# Nanobody mutants against UPF0122 protein FRC54_01050

The target was UPF0122 protein FRC54_01050 from Lachnospiraceae.

Target sequence: MEEKVHDGLLFDFYGELLTDKQKKIFREYAFEDLSLSEMAGEFSMSRQGISEMIHRVSGLLRGYEEKLGLLAEYQRIEGLAKEIAESDDIGVCHRKAEEIMKQL

Starting nanobody, numbered sequentially: QVQLQESGGGLVQAGGSLRLSCAASGSILLIYRRDWDRQAPGKQRELVATIILGFLTFYADSVKGRFTISRDNAKNTVYLQMNSLKPEDTAVYYCNARGSESKNERFSYWGQGTQVTVSS

Folding the sequences together gives this model.
């Protein structure tokens, strides 16, 4: 649920670093909700092979995020922007805007 | 809600250049990725260029070295500079914006598309 959305976000940030096959398998897993059996047939692989590839790709994406932190940086900026949009306190808005500027 | 408006398409001779623009409005601070895709008649839509967080770029092999994606933050606009155009670049070009409103929501919005026609 949240994990699958998180994986989709990681794919949006780092998916272009994957091979074409890895991208296609992961996209079908994360966005298209195909079953392992459907994917196994499409790629001429066993269901276990598809599952192993999905786990490998997830590990690659998480590894990129551990080193680069781009998704985490974006999510922190998103959170600050949301607090600004919901605040009636100009002091809070100024402080949060300054914090966003430091991330840029 | 994000709204995207493409412009800059048209007819150009092979070897020529065009610059496409994609202006964004609405929840623009939530956007982390802007793409240009294209779709030629009878073909599937394909990714042409990507810009992530305004600086990390990726290009399809078929356009690498000829096309450049860039962003003007002040105008909330992404550009695709297309040089050395070939007839096979003829397609409808679409811009896309991807973002997130929360850890549980990912969104994607498309523009209407702009026609690029490259004559020999």
């Amino acid at each position: 649920m949240e994990e699958k959305v998180h994986d989709g976000l990681l794919f949006d940030f780092y998916g272009e670093l994957l091979t074409d096959k890895q991208k296609k398998i992961f996209r079908e897993y994360a966005f298209e909700d195909l079953s392992l059996s459907e994917m196994a047939g499409e790629f001429s692989m066993s269901r276990q092979g598809i599952s192993e590839m999905i786990h490998r790709v997830s590990g690659l994406l998480r590894g990129y995020e551990e080193k680069l932190g781009l998704l985490a940086e974006y999510q922190r900026i998103e959170g600050l922007a949301k607090e600004i949009a919901e605040s009636d306190d100009i002091g809070v808005c100024h402080r949060k805007a300054e914090e966003i500027m430091k991330q840029l | 809600q994000v709204q995207l408006q493409e412009s800059g398409g048209g007819l150009v001779q092979a070897g020529g250049s065009l610059r496409l623009s994609c202006a964004a409005s609405g929840s623009i601070l939530l956007i982390y990725r802007r793409d240009w895709d294209r779709q030629a008649p009878g073909k599937q839509r394909e990714l042409v260029a990507t810009i992530i967080l305004g600086f990390l770029t990726f290009y399809a092999d078929s356009v690498k070295g000829r096309f450049t994606i860039s962003r003007d933050n002040a105008k909330n606009t992404v550009y695709l500079q297309m040089n050395s155009l070939k007839p096979e670049d003829t397609a409808v070009y679409y811009c896309n914006a991807r973002g997130s409103e929360s850890k549980n929501e990912r969104f994607s919005y498309w523009g209407q598309g702009t026609q690029v026609t490259v004559s020999s």

All structures and outcomes below were computational predictions, and none came from laboratory measurement.

## CDR1 and neighboring loops

The first mutant of the starting design combined Leu29 to Tyr, Leu30 to Phe and Arg33 to Gly. Leu29 had grazed target Tyr74 and Ala81, Leu30 had contacted target Tyr74 and Glu78, and Arg33 had bonded to target Asp12 and Glu16. Versus the starting template, the mutant was predicted to bind worse. No reliable pose emerged, leaving the cause unresolved.

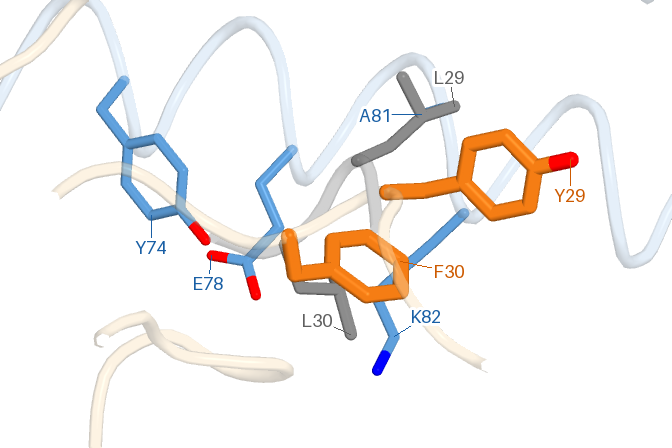
Leu30 to Phe and Leu29 to Tyr near target Tyr74, Glu78, Ala81 and Lys82, with old side chains gray, new ones orange and target residues blue. Only one of the repeated predictions is pictured each time, with dashes for its possible hydrogen bonds; the discussion ignores those that don't recur across predictions.

Arg33 to Val was paired with Leu53 to Phe in CDR2. Arg33 had hydrogen-bonded to the backbone of target Asp12 and formed a salt bridge with Glu16, while Leu53 had rested on target Phe13 and Leu70. Swapped into the template, the pair severely impaired predicted binding. The pose was uncertain, but valine could not have reproduced arginine's polar bonds.

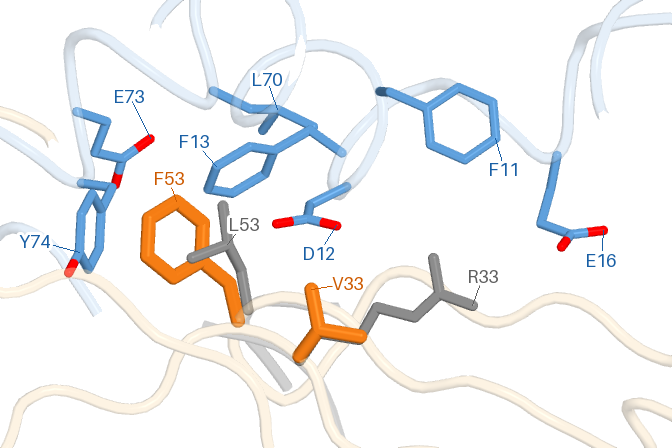
Leu53 to Phe and Arg33 to Val near target Asp12, Phe13, Glu16 and Leu70.

Gly99 to Val altered a CDR3 position with no stable target contact. Predicted binding moved neither clearly up nor down, and the template was kept. Val99 only brushed target Tyr74, and added packing of binder Leu30 against target Tyr74 and Ile77 brought no evident benefit.

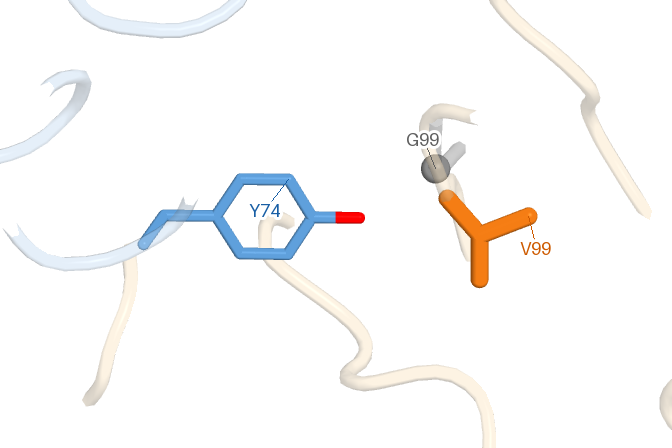
Gly99 to Val beside target Tyr74.

Ile31 to Val, Glu105 to Ile and Arg106 to Thr came next. Ile31 and Glu105 had skimmed target Tyr74 and Val5, respectively, whereas Arg106 had lain against target Leu9, Asp12 and Phe31, pairing its charge with Asp12. This form was predicted to grip the target less tightly. It could not be placed reliably, though losing arginine's reach and charge was a plausible cause.

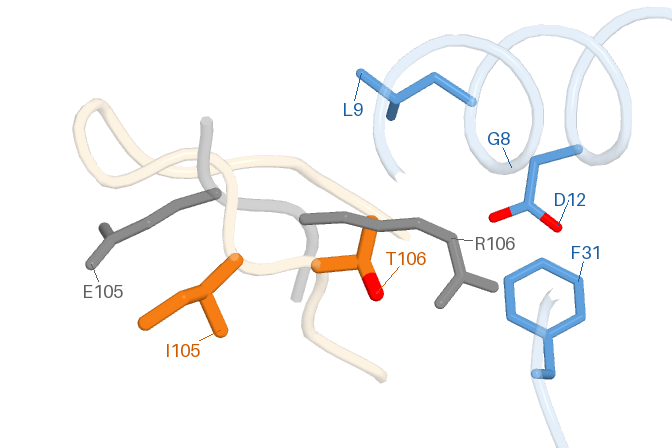
Arg106 to Thr and Glu105 to Ile near target Leu9, Asp12 and Phe31.

Leu30 to Phe was then tested alone. The leucine had packed against target Glu78 and hydrogen-bonded through its backbone to target Tyr74. At first look, the mutation seemed to help predicted binding, and it entered the template. Phe30 kept the same partners, so the contacts did not explain the gain; its broader ring may have covered the helix surface better.

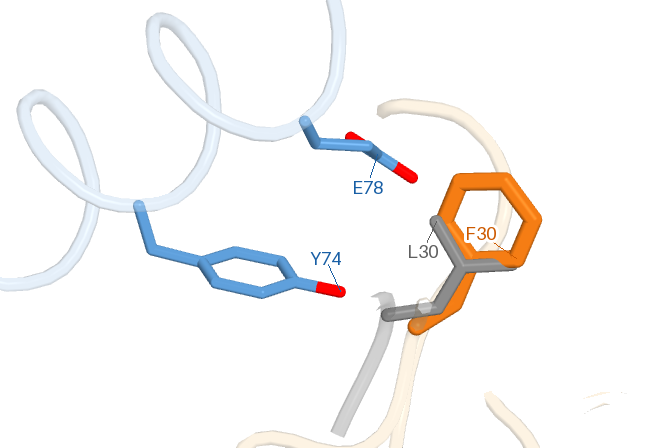
Leu30 to Phe beside target Tyr74 and Glu78.

Tyr32 to Ala accompanied Phe58 to Met. Tyr32 had nestled among target Leu9, Asp12, Phe13 and Tyr74, hydrogen-bonding to Asp12, and Phe58 had covered target Glu16 and Leu17. Predicted recognition was far poorer than with the template. No dependable pose remained, possibly because two aromatic contacts were removed together.

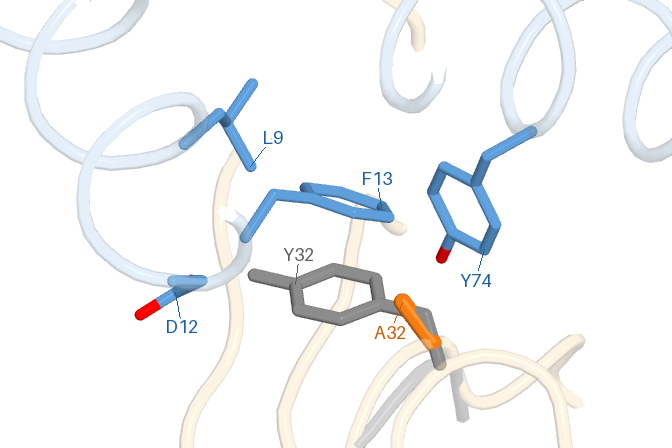
Tyr32 to Ala among target Leu9, Asp12, Phe13 and Tyr74.

Another mutant joined Phe30 to Leu, Ser100 to Val and Ser108 to Asp. Phe30 and Ser100 had each made a backbone hydrogen bond to target Tyr74, while Ser108 had no lasting contact. Versus the template, it was expected to bind much worse, and its placement was uncertain. The reversion at position 30 probably contributed, since leucine had already proved less favorable there.

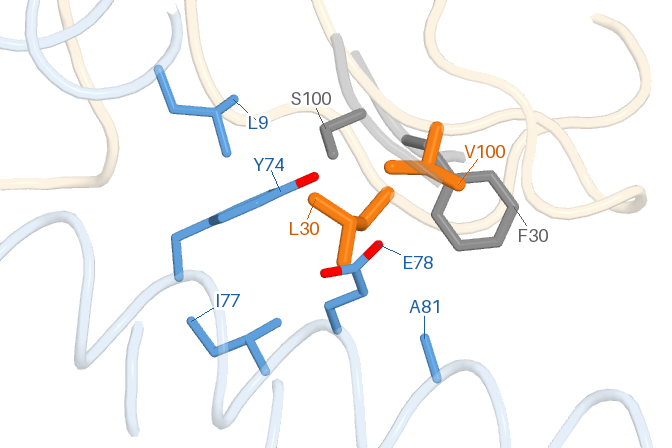
Phe30 to Leu and Ser100 to Val near target Tyr74, Ile77 and Glu78.

## CDR2 and the CDR3 tip

Phe58 to Val was combined with Glu101 to Leu and Ser102 to Gly. Phe58 had touched target Glu16 and Leu17, and the other two had bonded through their backbones to target Glu78. Introduced into the template, the mutations impaired modelled binding. Val58 no longer reached Leu17, and Leu101 lost its bond, although Gly102 kept one. These losses may have outweighed new packing by binder Phe55 and Leu56 around target Leu70.

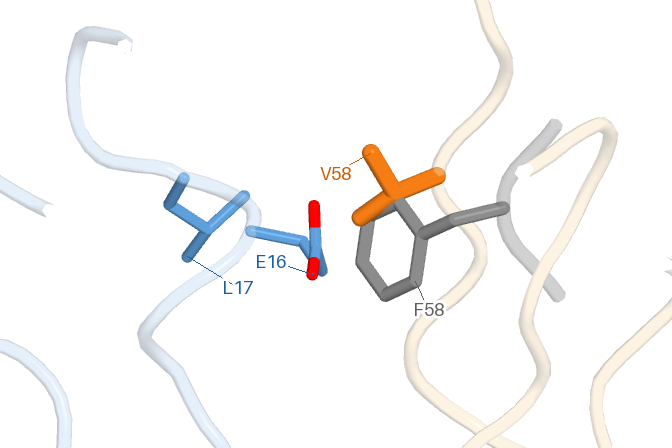
Phe58 to Val beside target Glu16 and Leu17.

Leu53 to Glu came with Asn104 to Ile. Leu53 had sat against target Phe13, Leu70 and Tyr74, and Asn104 had grazed target Glu2 and Val5. The direction of predicted binding was downward. Glu53 lost Leu70, while Ile104 remained peripheral. A carboxylate probably suited this hydrophobic patch poorly, although its effect was not isolated.

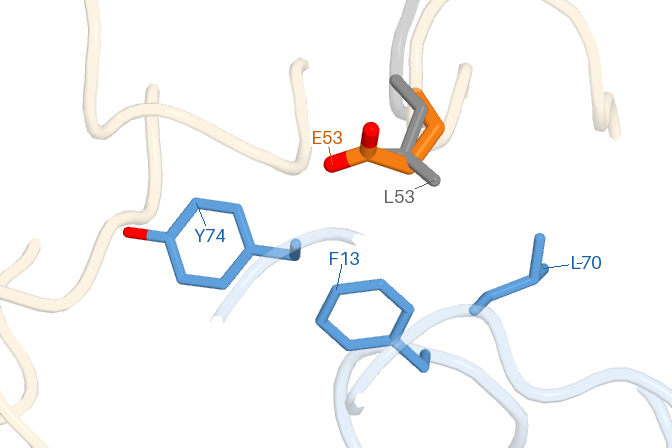
Leu53 to Glu near target Phe13, Leu70 and Tyr74.

Leu53 to Met, at the same patch, was paired with Lys103 to Pro. The lysine had only skimmed target Val5, Leu9 and Gln75. This form was predicted to grip the target more tightly and became the template. Met53 kept leucine's partners and added target Glu73, while Pro103 settled against target Ala81 and Lys82. Either methionine's flexible reach or a stiffer, repositioned CDR3 could have been responsible.

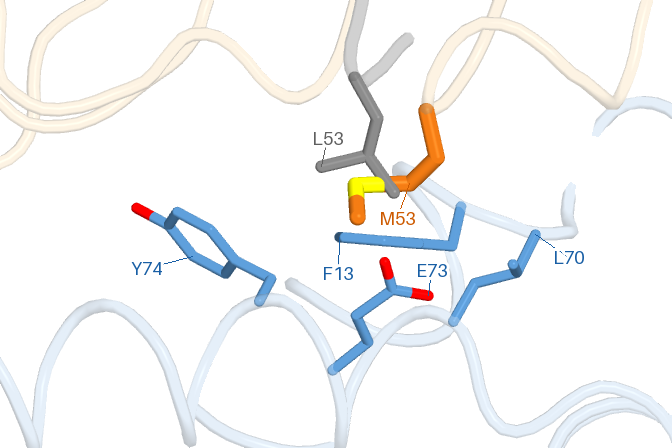
Leu53 to Met near target Phe13, Leu70, Glu73 and Tyr74.

## The surface around target Asp12 and Phe13

Tyr32 to Lys, Leu56 to Arg and Arg98 to Tyr were made together. Tyr32 and Arg98 had both bonded to target Asp12, and Leu56 had packed against target Tyr14 and Leu70. On a first reading, the set seemed to hurt predicted binding badly. The pose was unreliable, but placing charges at two largely hydrophobic sites was a likely liability.

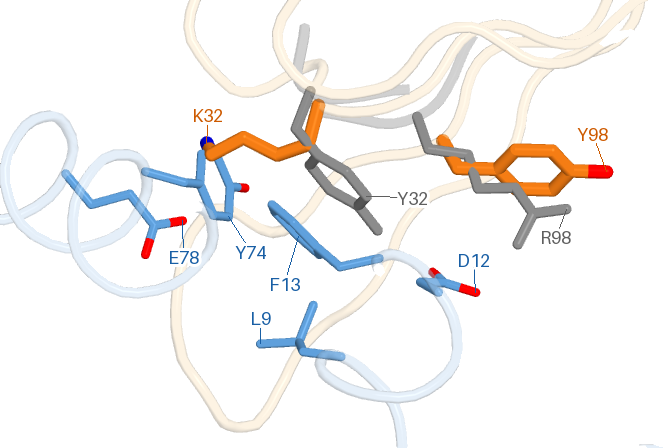
Tyr32 to Lys and Arg98 to Tyr near target Leu9, Asp12, Phe13 and Tyr74, with the mutant laid onto the earlier pose.

Tyr32 to Phe and Phe58 to Gly altered the residues that had hydrogen-bonded to target Asp12 and covered target Glu16 and Leu17, respectively. Modelled recognition fell far below the template's, with no trustworthy pose. Loss of the tyrosine hydroxyl could not be separated from loss of the Phe58 side chain.

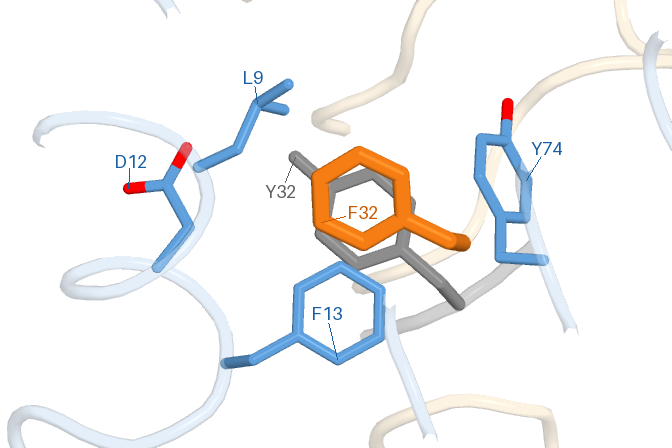
Tyr32 to Phe among target Leu9, Asp12, Phe13 and Tyr74.

Ile52 to Tyr replaced a residue that had leaned on target Phe13. Versus the template, it was predicted to bind far worse. Tyr52 packed against target Asp12 and Phe13 and hydrogen-bonded to their backbones, yet binder Phe58 lost target Leu17. The larger ring may have disturbed the surrounding fit despite its new bonds.

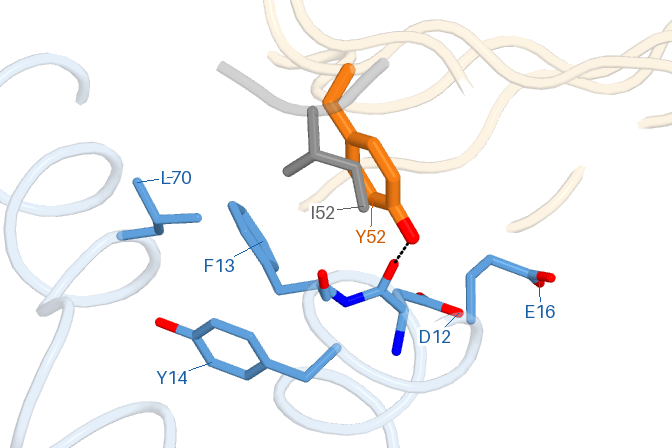
Ile52 to Tyr near target Asp12, Phe13 and Glu16.

Arg33 to Ser, Leu56 to Phe and Phe58 to Tyr followed. The original residues had engaged the target at the Asp12 backbone, at Tyr14 and Leu70, and at Glu16 and Leu17, respectively. Placed in the template, the mutations sharply impaired computed binding. Ser33 made no stable contact, Phe56 traded target Tyr14 for Leu68, and Tyr58 lost Leu17. A new bond from binder Arg98 to the Asp12 backbone apparently did not compensate.

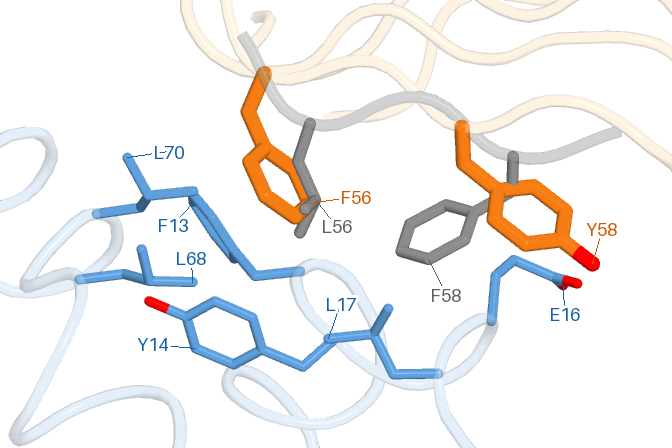
Leu56 to Phe and Phe58 to Tyr near target Tyr14, Glu16, Leu17, Leu68 and Leu70.

Phe58 to Ser was paired with Ser100 to Ala. Phe58 had covered target Glu16 and Leu17, and Ser100 had hydrogen-bonded to target Tyr74 and Glu78. Predicted binding went steeply downward. No credible pose was found, perhaps because ring packing and a bonding hydroxyl were both gone.

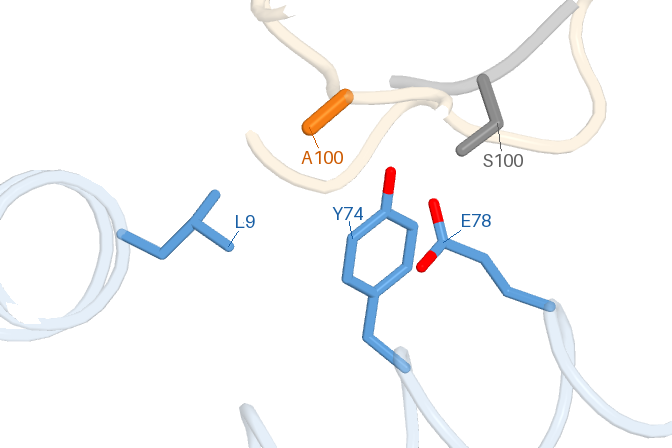
Ser100 to Ala near target Leu9, Tyr74 and Glu78, with the mutant laid onto the earlier pose.

Arg33 to Lys, Leu56 to Val and Arg106 to Tyr were combined. Arg33 had bonded to the target Asp12 backbone, and Leu56 had touched target Tyr14 and Leu70. Arg106 had lain on target Leu9 while bonding to Tyr74 and Glu78. This form was expected to grip far less tightly. Lys33 formed a salt bridge with Asp12, but Val56 scarcely reached Leu70, and Tyr106 packed against target Val5, Leu9 and Phe31 without arginine's polar bonds. The losses presumably dominated.

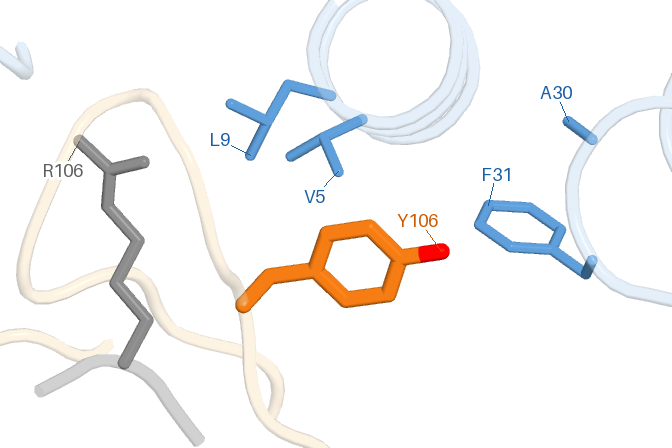
Arg106 to Tyr near target Val5, Leu9 and Phe31, with the earlier binder laid onto the new pose.

## Loop contacts around target Tyr74 and Asp12

Met53 to Trp changed the residue spanning target Phe13, Leu70, Glu73 and Tyr74. On inspection, it seemed to hurt predicted binding greatly. Trp53 kept Glu73 and Tyr74 and reached target Ile77, but left Phe13 and Leu70. The rigid indole was probably too bulky for methionine's site.

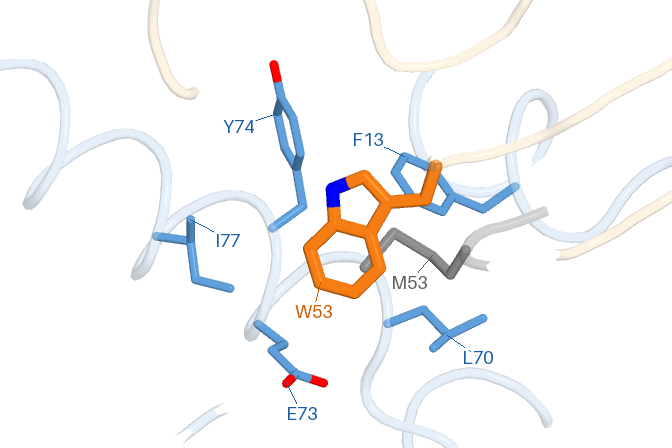
Met53 to Trp near target Phe13, Leu70, Glu73, Tyr74 and Ile77.

Arg98 to Lys, Glu105 to Pro and Phe107 to Tyr all lay in CDR3. Only Arg98 had made steady contact, through packing and a salt bridge with target Asp12. Predicted recognition improved over the template, and all three were retained. Lys98 still touched Asp12 without the salt bridge, Pro105 grazed target Val5 and Leu9, and Tyr107 had no stable partner. Elsewhere, binder Leu29, Phe30 and Phe55 gained packing against target Ile100, Ala81 and Leu70, respectively. The benefit may therefore have come indirectly, through loop shape.

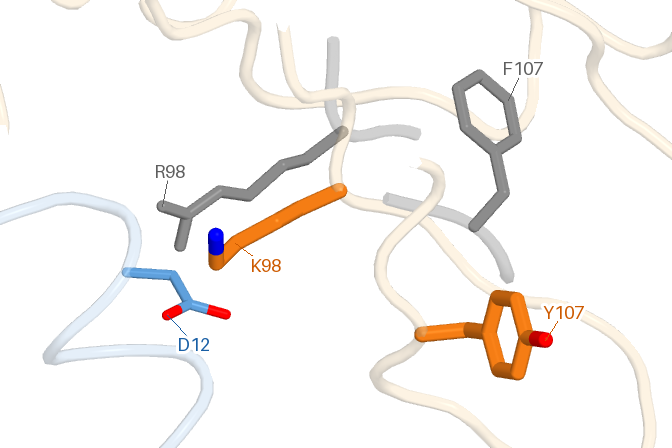
Arg98 to Lys and Phe107 to Tyr, shown with target Asp12.

Phe30 to Leu and Met53 to Leu were joined by Ser108 to Ala. Phe30 had packed against target Glu78, Ala81 and Lys82, Met53 had touched target Phe13, Glu73 and Tyr74, and Ser108 had no steady contact. Versus the template, the mutant was predicted to bind much worse. Leu30 lost Ala81, and Leu53 exchanged Glu73 for target Leu70. Binder Leu29 and Phe55 lost their packing, and Ser100 lost a hydrogen bond to Tyr74. Although Lys98 gained a salt bridge with target Asp12, the fit as a whole appeared to loosen.

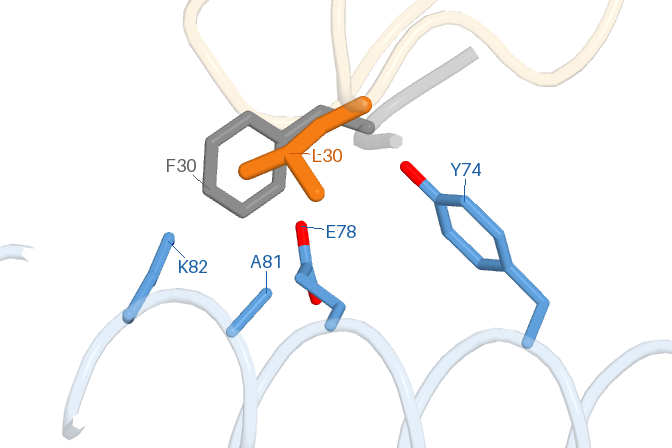
Phe30 to Leu near target Tyr74, Glu78, Ala81 and Lys82.

## The interface as a whole

The best design carried Leu30 to Phe, Leu53 to Met, Arg98 to Lys, Lys103 to Pro, Glu105 to Pro and Phe107 to Tyr. It was predicted to bind far better than the starting nanobody, with moderate confidence in its interface.

Final sequence: QVQLQESGGGLVQAGGSLRLSCAASGSILFIYRRDWDRQAPGKQRELVATIIMGFLTFYADSVKGRFTISRDNAKNTVYLQMNSLKPEDTAVYYCNAKGSESPNPRYSYWGQGTQVTVSS

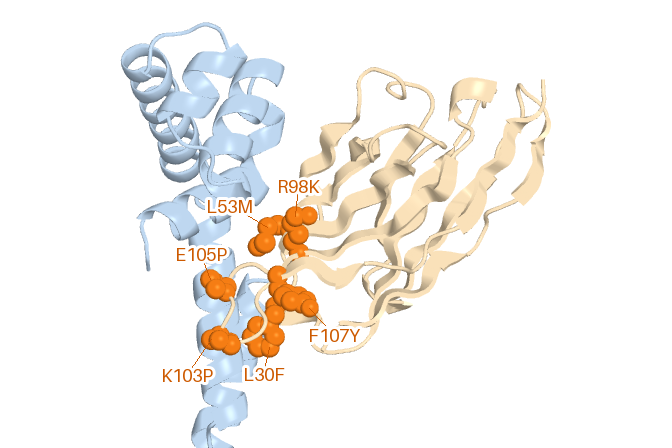
The final complex, with the target pale blue, the binder pale orange and side chains differing from the start as orange spheres.

The predictions favored a binder that covered the helical surface around target Phe13 and Tyr74 while offering polar partners to target Asp12 and Glu78. Single mutations supported phenylalanine at binder position 30, compact isoleucine over tyrosine at 52, and flexible methionine over tryptophan at 53.

Evidence from combined mutations was less direct. It favored keeping Tyr32 for both ring packing and its bond to target Asp12, Phe58 to reach target Leu17, Ser100 to bond with target Tyr74 and Glu78, and long, positive arginines at 33 and 106 near Asp12. The CDR3 prolines and Lys98 were favored only together with their accompanying mutations.

The predictions argued against oversized rings at binder positions 52 and 53, small replacements for Phe58, and probably charge on the hydrophobic patch around target Leu70. An added hydrogen bond or salt bridge was not enough where the surrounding packing was lost.